# Refining a nanobody against Brachyspira spore coat polysaccharide biosynthesis protein F

The target is spore coat polysaccharide biosynthesis protein F from Brachyspira, possibly a single domain of it. Its binding site consists mostly of loops and helices, with a mix of aromatic, polar and charged side chains.

Target sequence: MKKIVIILASRLGSTRLPQKALKPMANCDSMLELIIKRLRSSKRANDVIVATEEKSYEAFKNIFDKLKCSYFVGSEEDVLNRYRKAAEEFNADIVVRATGDNPLVSVKALDMIIDYHIEKNADLSHYDLLPYGSGVEVINYEALKIADDNSKDAFEHEHITQYHYRNPDKFKIENPEVKEEFAMPELRTTVDTIEDYNNVCKIFEKYNNDIYVDVDTIISDIRNGR

Starting nanobody: QVQLVESGGGLVQAGGSLRLSCAASGATFSSYAMTWFRQAPGKEREFVAAVSKSGKYTTYLPSVKGRFTISRDNAKNTVYLQMSSLKPEDTAVYYCGGLAPSSGREPEFYAYWGQGTQVTVSS

The predicted pose of the binder on its target:
């Protein structure tokens, strides 16, 4: 059986919104806590871990203790290496890449793209048409290892799937369009600025701070004028 | 493998119109969402518009919505950006990006870039 690990990349540094990972959101004391809890609701993943670097670990360690959340501390600059080493430490066969600025990550879509990835025997899979900030990438550990071992490009080490997209003859890459009830690419769900943070908080408030509300519900309400 | 060539830029008066084209060569243009980005001097590359691989879905930077229209012709392997009501702040080099499955706004998801085409809007 394949071990599927969600690896959440999160770090404290942010130019446009300082310490955004620690800002409270909905019923959670921090956005990081909210994202971890949401990701843990996956029905396909075997584990959720946080990959970070030394300075951020010191800021996050009480959250990890509170939630009993596994973590990996690795390179600040070499994000590809950090993911590859985290995957090795946790014996992942399949990695789900999640990022710490996406509090409305769609766990329903995450579970669906895992199933699609396995069915297609893909190396890398990502849904098109999800709200901006609601998707994940699914990548085989072996594809991640190949990229880390072979890329000499600093940009590819900073952006962990660029090696794969630049070498499409070496990898089976699948980019299906998500089904209609999840498709609203004009909806912004990522948090980069204070305006983004406020907008996402208002979305959660609309749903009584239910941290598990998924984008299909949100999209349906928008389409129906609610 | 995939090559992208932008064209249609130029100098135009405020309020004017331009149509940009991005011709793609190489395999499977219809397999990719296509995106226009722009970069003004001293600024980061910013998302302008995207069209899904089927052409069914489009998204726009709020400041250009209603003025710009993205479209694609899969038979000609070409994506277009029709720009109208141009403003001086639209002055930038315009790039098309490809081989990113996402209609997302992050330039780092895009594996291939054209050379860009300059758009200059004078007051």
């Amino acid at each position: 059986m394949k071990k599927i690990v969600i690896i959440l990349a999160s770090r404290l540094g942010s130019t446009r919104l300082p310490q955004k990972a620690l800002k409270p959101m909905a019923n959670c004391d921090s956005m990081l806590e909210l994202i971890i809890k949401r990701l843990r609701s996956s029905k396909r993943a075997n584990d959720v871990i946080v990959a970070t670097e030394e300075k951020s670990y010191e800021a996050f360690k009480n959250i990890f203790d509170k939630l009993k959340c596994s973590y990996f501390v690795g390179s600040e600059e070499d994000v590809l290496n950090r993911y590859r080493k985290a995957a090795e430490e946790f014996n992942a066969d399949i990695v789900v890449r999640a990022t710490g600025d996406n509090p409305l990550v769609s766990v329903k879509a995450l579970d669906m793209i895992i199933d699609y990835h396995i069915e297609k025997n893909a190396d890398l899979s990502h849904y098109d048409l999800l709200p901006y900030g609601s998707g994940v990438e699914v990548i085989n550990y072996e594809a991640l290892k190949i990229a880390d071992d072979n890329s000499k490009d600093a940009f590819e080490h900073e952006h962990i799937t660029q090696y794969h997209y630049r070498n499409p003859d070496k990898f089976k890459i699948e980019n299906p369009e998500v089904k209609e009830e999840f498709a609203m690419p004009e909806l912004r769900t990522t948090v980069d600025t204070i305006e983004d943070y406020n907008n996402v908080c208002k979305i959660f408030e609309k749903y009584n701070n239910d941290i598990y509300v998924d984008v299909d519900t949100i999209i349906s309400d928008i389409r129906n004028g609610r | 493998q995939v090559q992208l060539v932008e064209s249609g830029g130029g100098l135009v008066q405020a309020g004017g119109s331009l149509r940009l084209s991005c011709a793609a060569s190489g395999a499977t243009f219809s397999s990719y969402a296509m995106t226009w980005f722009r970069q003004a001097p001293g600024k980061e590359r910013e998302f302008v518009a995207a069209v899904s691989k089927s052409g069914k879905y489009t998204t726009y930077l709020p400041s250009v919505k209603g003025r710009f229209t993205i479209s694609r012709d899969n038979a000609k392997n070409t994506v277009y950006l029709q720009m109208s009501s141009l403003k001086p702040e639209d002055t930038a080099v315009y790039y098309c990006g490809g081989l990113a499955p996402s209609s997302g706004r992050e330039p780092e998801f895009y594996a291939y870039w054209g050379q860009g085409t300059q758009v200059t809007v004078s007051s």

Numbering runs sequentially along each chain and follows no antibody scheme. All structures and outcomes here are computed predictions, untested by experiment. Each mutant is built on the baseline, the best design so far, and compared with it.

## 1. Ser31 to Gly and Tyr32 to Phe

Ser31 and Tyr32, in the binder's CDR1 loop, start without steady target contacts. Changing them to Gly and Phe is expected to help, and both edits enter the baseline. Gly31 grazes target Asn175, while Phe32 grazes Tyr165 and Asn175. Shedding the hydroxyl groups may let the loop settle closer, though neither edit can be credited alone.

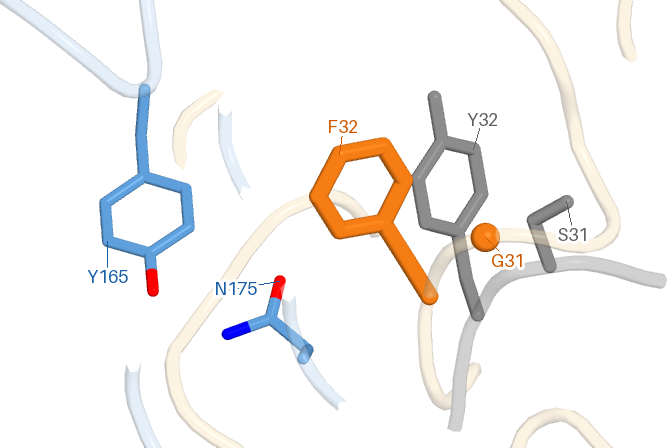
Ser31 to Gly and Tyr32 to Phe near target Tyr165 and Asn175, with old side chains gray, new ones orange and target residues blue. Only one of the repeated predictions is pictured each time, with dashes for its possible hydrogen bonds; only those that persist from model to model count as bonds in the text.

## 2. Tyr57 to Phe and Ser102 to Ala

Tyr57 in CDR2 rests on target Leu129, Ala183 and Pro185, and Ser102 in CDR3 hydrogen-bonds to target Asp128. With Phe and Ala in their places, the mutant is expected to be a weaker binder and is dropped. It cannot be reliably placed on the target. Each edit removes a hydroxyl, and either loss could be responsible.

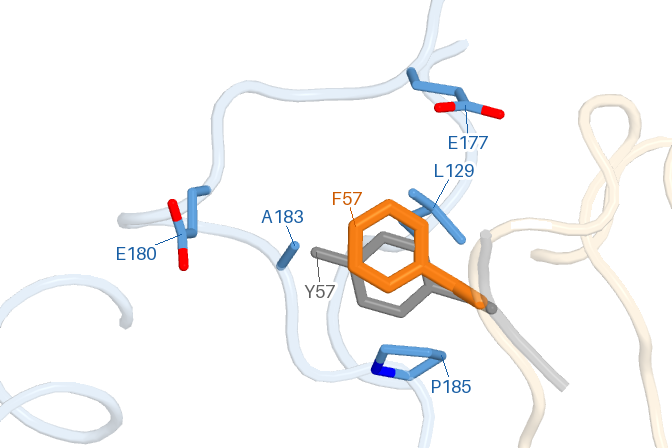
Tyr57 to Phe, with target Leu129, Glu177, Glu180, Ala183 and Pro185.

## 3. Gly104 to Ser

Gly104 in CDR3 has no lasting contact with the target. Serine here is predicted to be helpful and joins the baseline. It makes no steady contact either, but the backbone of binder Pro101 gains a hydrogen bond to target His126. Being less flexible than glycine, serine may steady the loop.

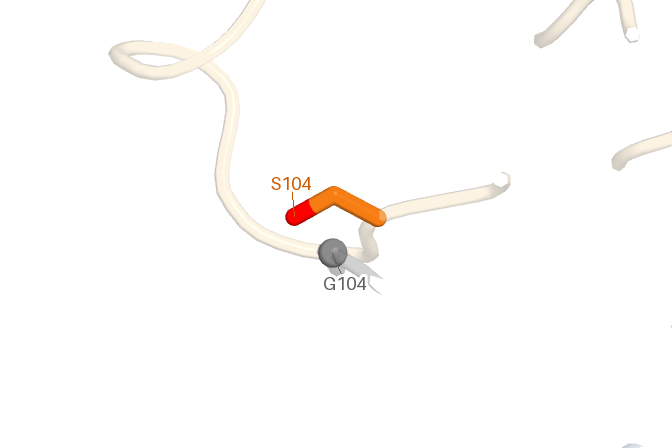
Gly104 to Ser, with no target residue close enough to draw.

## 4. Ala100 to Gly

Ala100 in CDR3 brushes target Tyr165. Trimming it to glycine is expected to hurt, so alanine stays. Gly100 still brushes Tyr165, but binder Pro101 loses its bond to target His126. Added backbone freedom may loosen the loop.

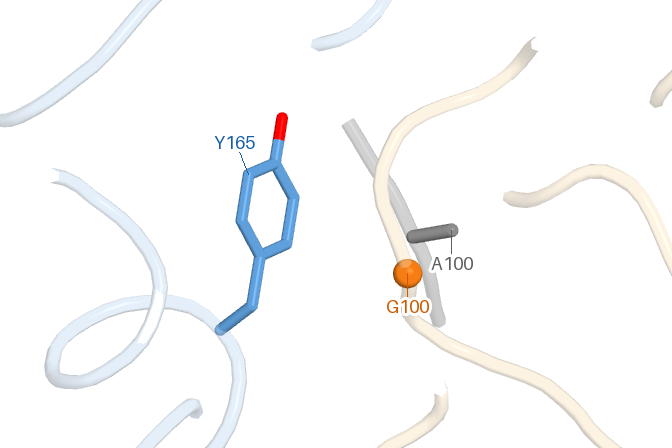
Ala100 to Gly beside target Tyr165.

## 5. Glu108 to Met

Glu108 in CDR3 lies against target Phe155. Methionine is predicted to be harmless but no better, and the baseline stands. Met108 keeps that contact, which suggests that the ring needs a side chain to lean on more than a charge. The bond from binder Pro101 to target His126 disappears again, this time without a net cost.

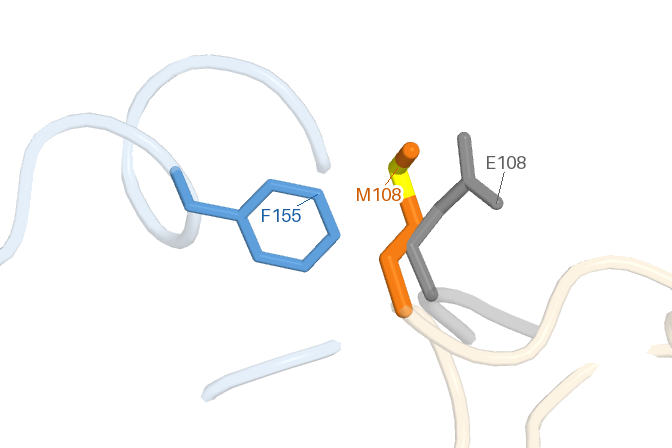
Glu108 to Met beside target Phe155.

## 6. Ala111 to Tyr

Ala111 in CDR3 sits against Arg166 on a target helix. The tyrosine mutant is expected to be a much weaker binder and is discarded. Tyr111 still meets Arg166, so the contacts do not explain the drop. The ring may be too bulky for this spot.

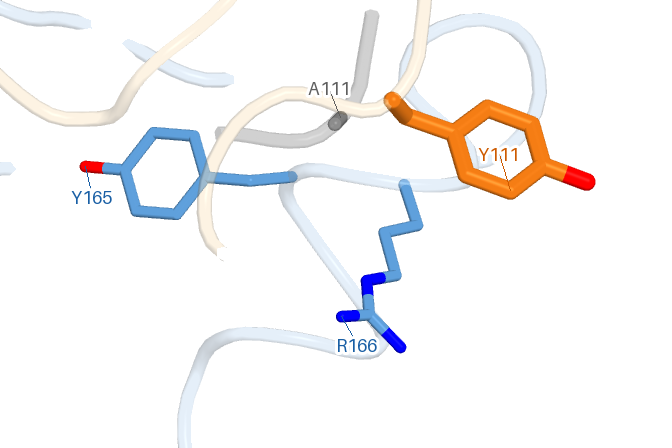
Ala111 to Tyr, with target Tyr165 and Arg166.

## 7. Glu106 to Asp

Glu106 in CDR3 just reaches target Tyr132. Shortening it to aspartate is predicted to be harmful, so glutamate remains. Asp106 has no steady contact, and the backbones of binder Lys53 and Pro101 lose their bonds to target Glu177 and His126, respectively. Since the charge is unchanged, reach or loop shape probably matters.

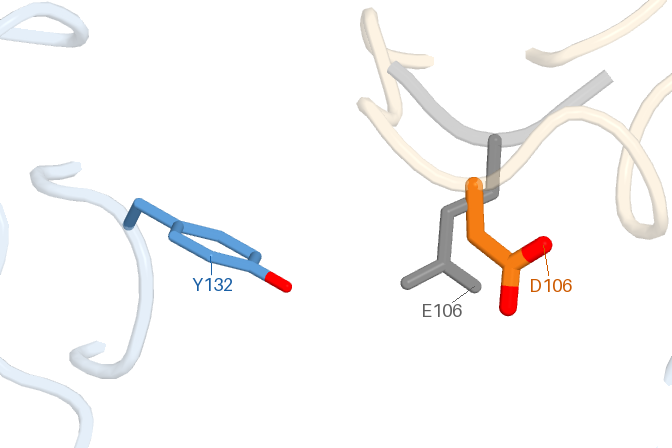
Glu106 to Asp near target Tyr132.

## 8. Ala100 to Ser

This edit adds a hydroxyl to binder Ala100, which lightly touches target Tyr165. It is expected to hurt and is not kept. Ser100 loses that touch and binder Pro101 loses its bond to target His126, although binder Ser102 gains packing and a hydrogen bond with target Asp128. Together with the glycine result, this suggests that a plain methyl group suits the loop.

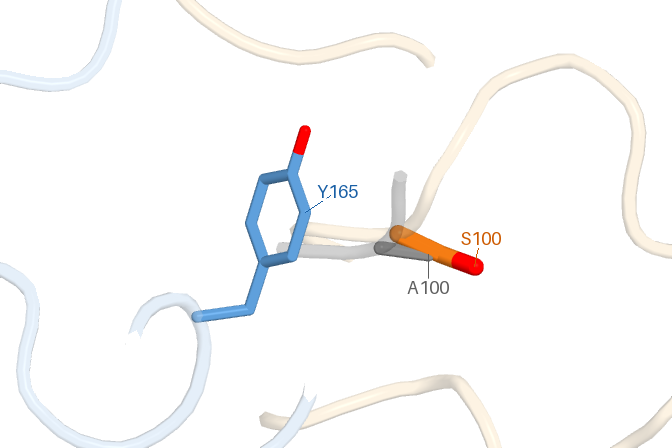
Ala100 to Ser near target Tyr165.

## 9. Pro101 to Tyr

Pro101 in CDR3 presses against target Tyr165, and its backbone hydrogen-bonds to His126 and Tyr165. Tyrosine is predicted to be very harmful, leaving the baseline unchanged. No dependable binding arrangement emerges. Proline's compact ring probably both shapes the loop and fits where a large aromatic cannot.

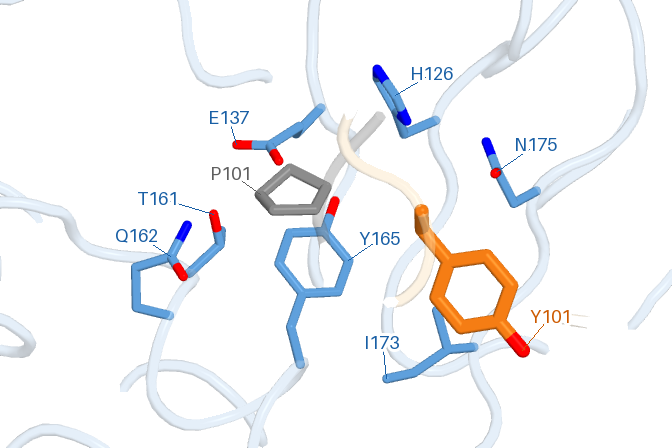
Pro101 to Tyr among target residues including His126, Gln162, Tyr165 and Asn175.

## 10. Ser52 to Thr

Ser52 in CDR2 skims target Leu129 and Glu177. Threonine is expected to hurt badly, so serine is retained. The mutant has no reliable position on the target and thus no contacts to interpret. The extra methyl group may crowd a closely fitting loop.

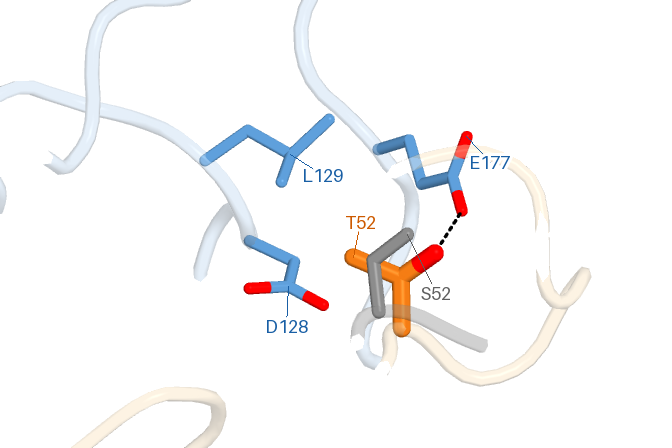
Ser52 to Thr, with target Asp128, Leu129 and Glu177.

## 11. Phe109 to Tyr

Phe109 in CDR3 nestles against target Phe155, His159 and Gln162. With tyrosine, the nanobody is expected to be a weaker binder, and the edit is set aside. Tyr109 keeps only the His159 contact. Accommodating the hydroxyl may shift the ring away from its other partners.

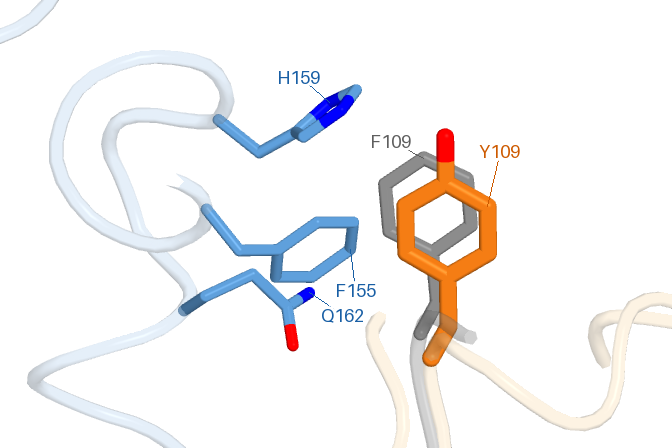
Phe109 to Tyr, with target Phe155, His159 and Gln162.

## 12. Ser102 to Pro

In the current baseline, binder Ser102 only grazes target His126. The proline mutant is expected to be a much stronger binder and becomes the baseline. Pro102 fits against target His126, Tyr127, Asp128 and Asn175, although binder Pro101 gives up its bond to His126. The ring probably fills space between target loops while stiffening CDR3.

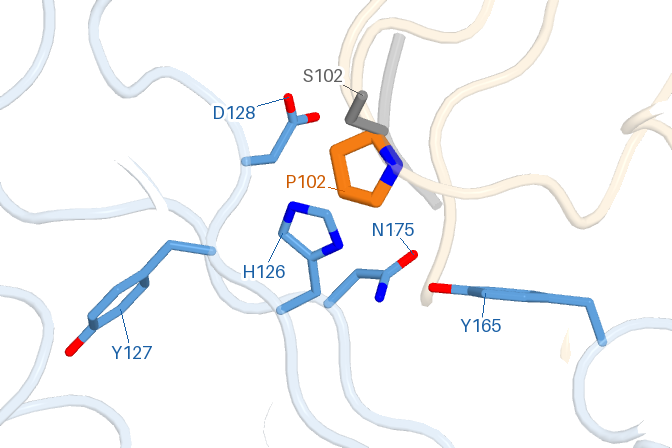
Ser102 to Pro, with target His126, Tyr127, Asp128, Tyr165 and Asn175.

## 13. Ser54 to Lys and Phe109 to Tyr

Ser54 in CDR2 hydrogen-bonds to target Glu177 through both backbone and side chain, while binder Phe109 contacts target Phe155, His159 and Gln162. Changing them to Lys and Tyr is predicted to be very harmful, and neither edit is kept.

Lys54 lies along Glu177 and retains the backbone bond, but the side-chain bond is gone, as is the one from binder Ser52. Tyr109 packs only against His159, with a backbone bond to Gln162. Elsewhere, binder Phe32 leaves target Ile173, and binder Lys56 gains a salt bridge to target Glu180. Tyr109 was already unfavorable alone, and the disrupted bonding around Glu177 may add to the cost.

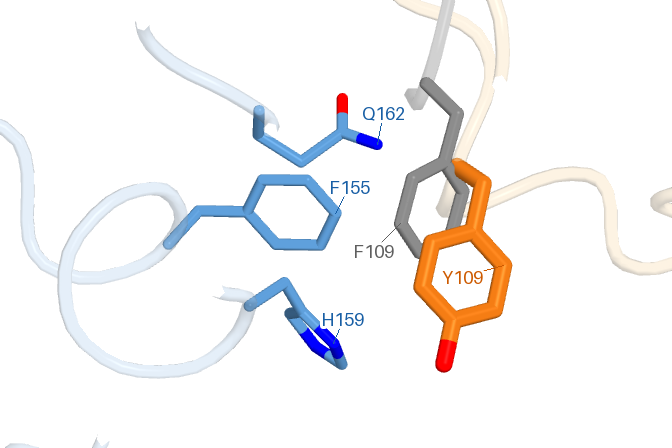
Phe109 to Tyr in the double mutant, with target Phe155, His159 and Gln162.

## 14. Phe32 to Arg and Phe109 to Ile

Binder Phe32 now rests on target Ile173 and Asn175, and binder Phe109 on target Phe155, His159 and Gln162. Replacing them with Arg and Ile is expected to hurt greatly, so both rings stay.

Arg32 hydrogen-bonds to Asn175 and the Ile173 backbone. Ile109 keeps the old partners and adds a backbone bond to Gln162. Binder Lys56 pairs with target Glu180 and binder Tyr112 bonds to the target's Arg166 backbone, while binder Lys53 loses its bond to the Asn175 backbone. The new polar contacts apparently cannot replace aromatic packing, though the two edits cannot be judged separately.

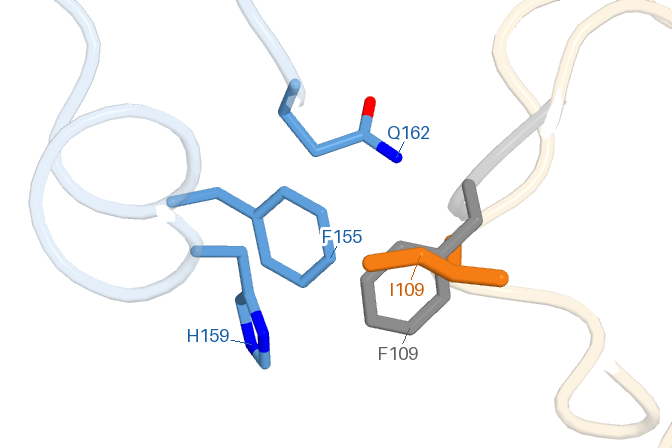
Phe109 to Ile, with target Phe155, His159 and Gln162.

## 15. Ser52 to Thr and Pro101 to Ala

Binder Ser52 hydrogen-bonds to target Glu177, and binder Pro101 leans on target Tyr165. With Thr and Ala, the mutant is expected to be a far weaker binder and is rejected. Its placement on the target is uncertain. Thr52 alone had a similar effect in mutant 10, so the cost of Ala101 is unknown.

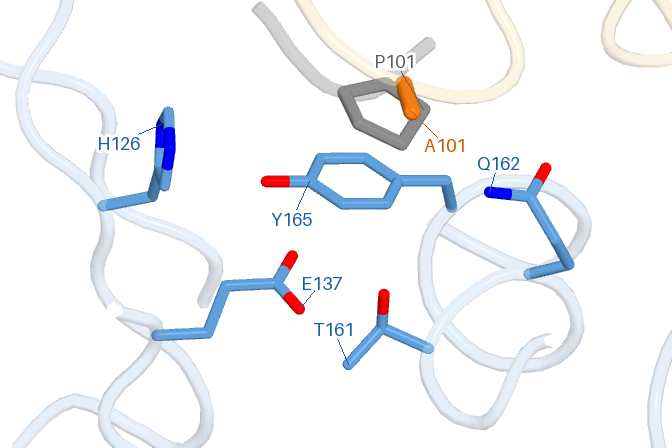
Pro101 to Ala, with target His126, Glu137, Thr161, Gln162 and Tyr165.

## 16. Gly31 to Tyr

Gly31 in CDR1 makes glancing contact with target Asn175. Tyrosine is predicted to be highly harmful, so glycine stays. Tyr31 finds no steady partner, and its neighbor Phe32 loses target Ile173 and Asn175, although binder Lys56 gains the salt bridge to target Glu180. Bulk here probably displaces CDR1.

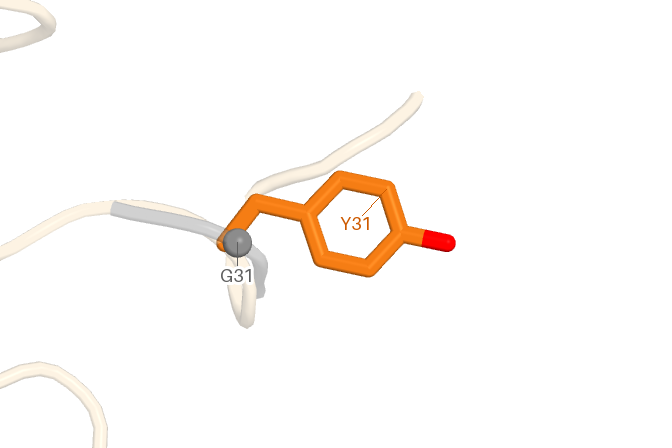
Gly31 to Tyr, with no target residue near enough to show.

## 17. Phe32 to Ser

Binder Phe32 covers target Ile173 and Asn175. Swapping it for serine is expected to hurt, and the baseline holds. Ser32 makes no steady contact, though the backbone of binder Phe109 gains a bond to target Gln162. Serine is probably too small and polar to stand in for the ring.

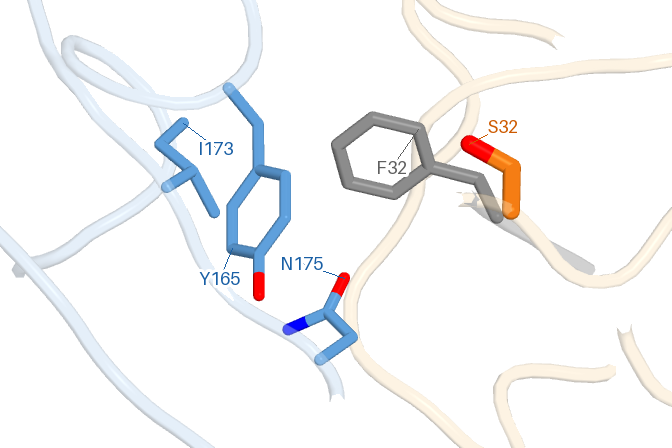
Phe32 to Ser, with target Tyr165, Ile173 and Asn175.

## The best design and what this target wants

Mutant 12 is the best overall and is expected to be a much stronger binder than the start. It carries Ser31 to Gly, Tyr32 to Phe, Gly104 to Ser and Ser102 to Pro, and its interface is modelled with confidence.

Final nanobody: QVQLVESGGGLVQAGGSLRLSCAASGATFSGFAMTWFRQAPGKEREFVAAVSKSGKYTTYLPSVKGRFTISRDNAKNTVYLQMSSLKPEDTAVYYCGGLAPPSSREPEFYAYWGQGTQVTVSS

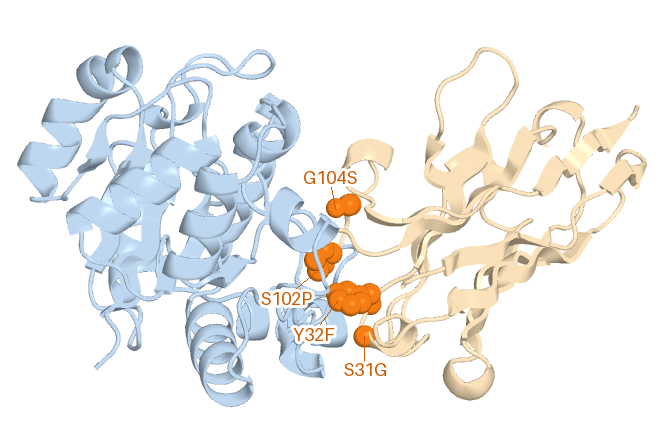
The final complex, with the target pale blue, the binder pale orange and side chains that differ from the start as orange spheres.

The predictions favor a compact, rigid CDR3 center, with Pro101 on target Tyr165 and Pro102 against target His126, Tyr127, Asp128 and Asn175. They also favor phenylalanine at binder position 109, facing target Phe155, His159 and Gln162, and at position 32, facing target Ile173 and Asn175. In CDR2, the small hydroxyl side chains of Ser52 and Ser54 hold target Glu177, helped by the loop's backbone.

Around this core, the preferred binder residues are small at Gly31, Ala100, Ser104 and Ala111. Position 106 does better with glutamate than aspartate, while 108 accepts glutamate or methionine.

The predictions argue against large aromatics at binder positions 31, 101 and 111, branching at 52, and an added hydroxyl at 100 or 109. They also discourage trading close packing for extra hydrogen bonds or salt bridges, which repeatedly appear in mutants expected to bind more weakly.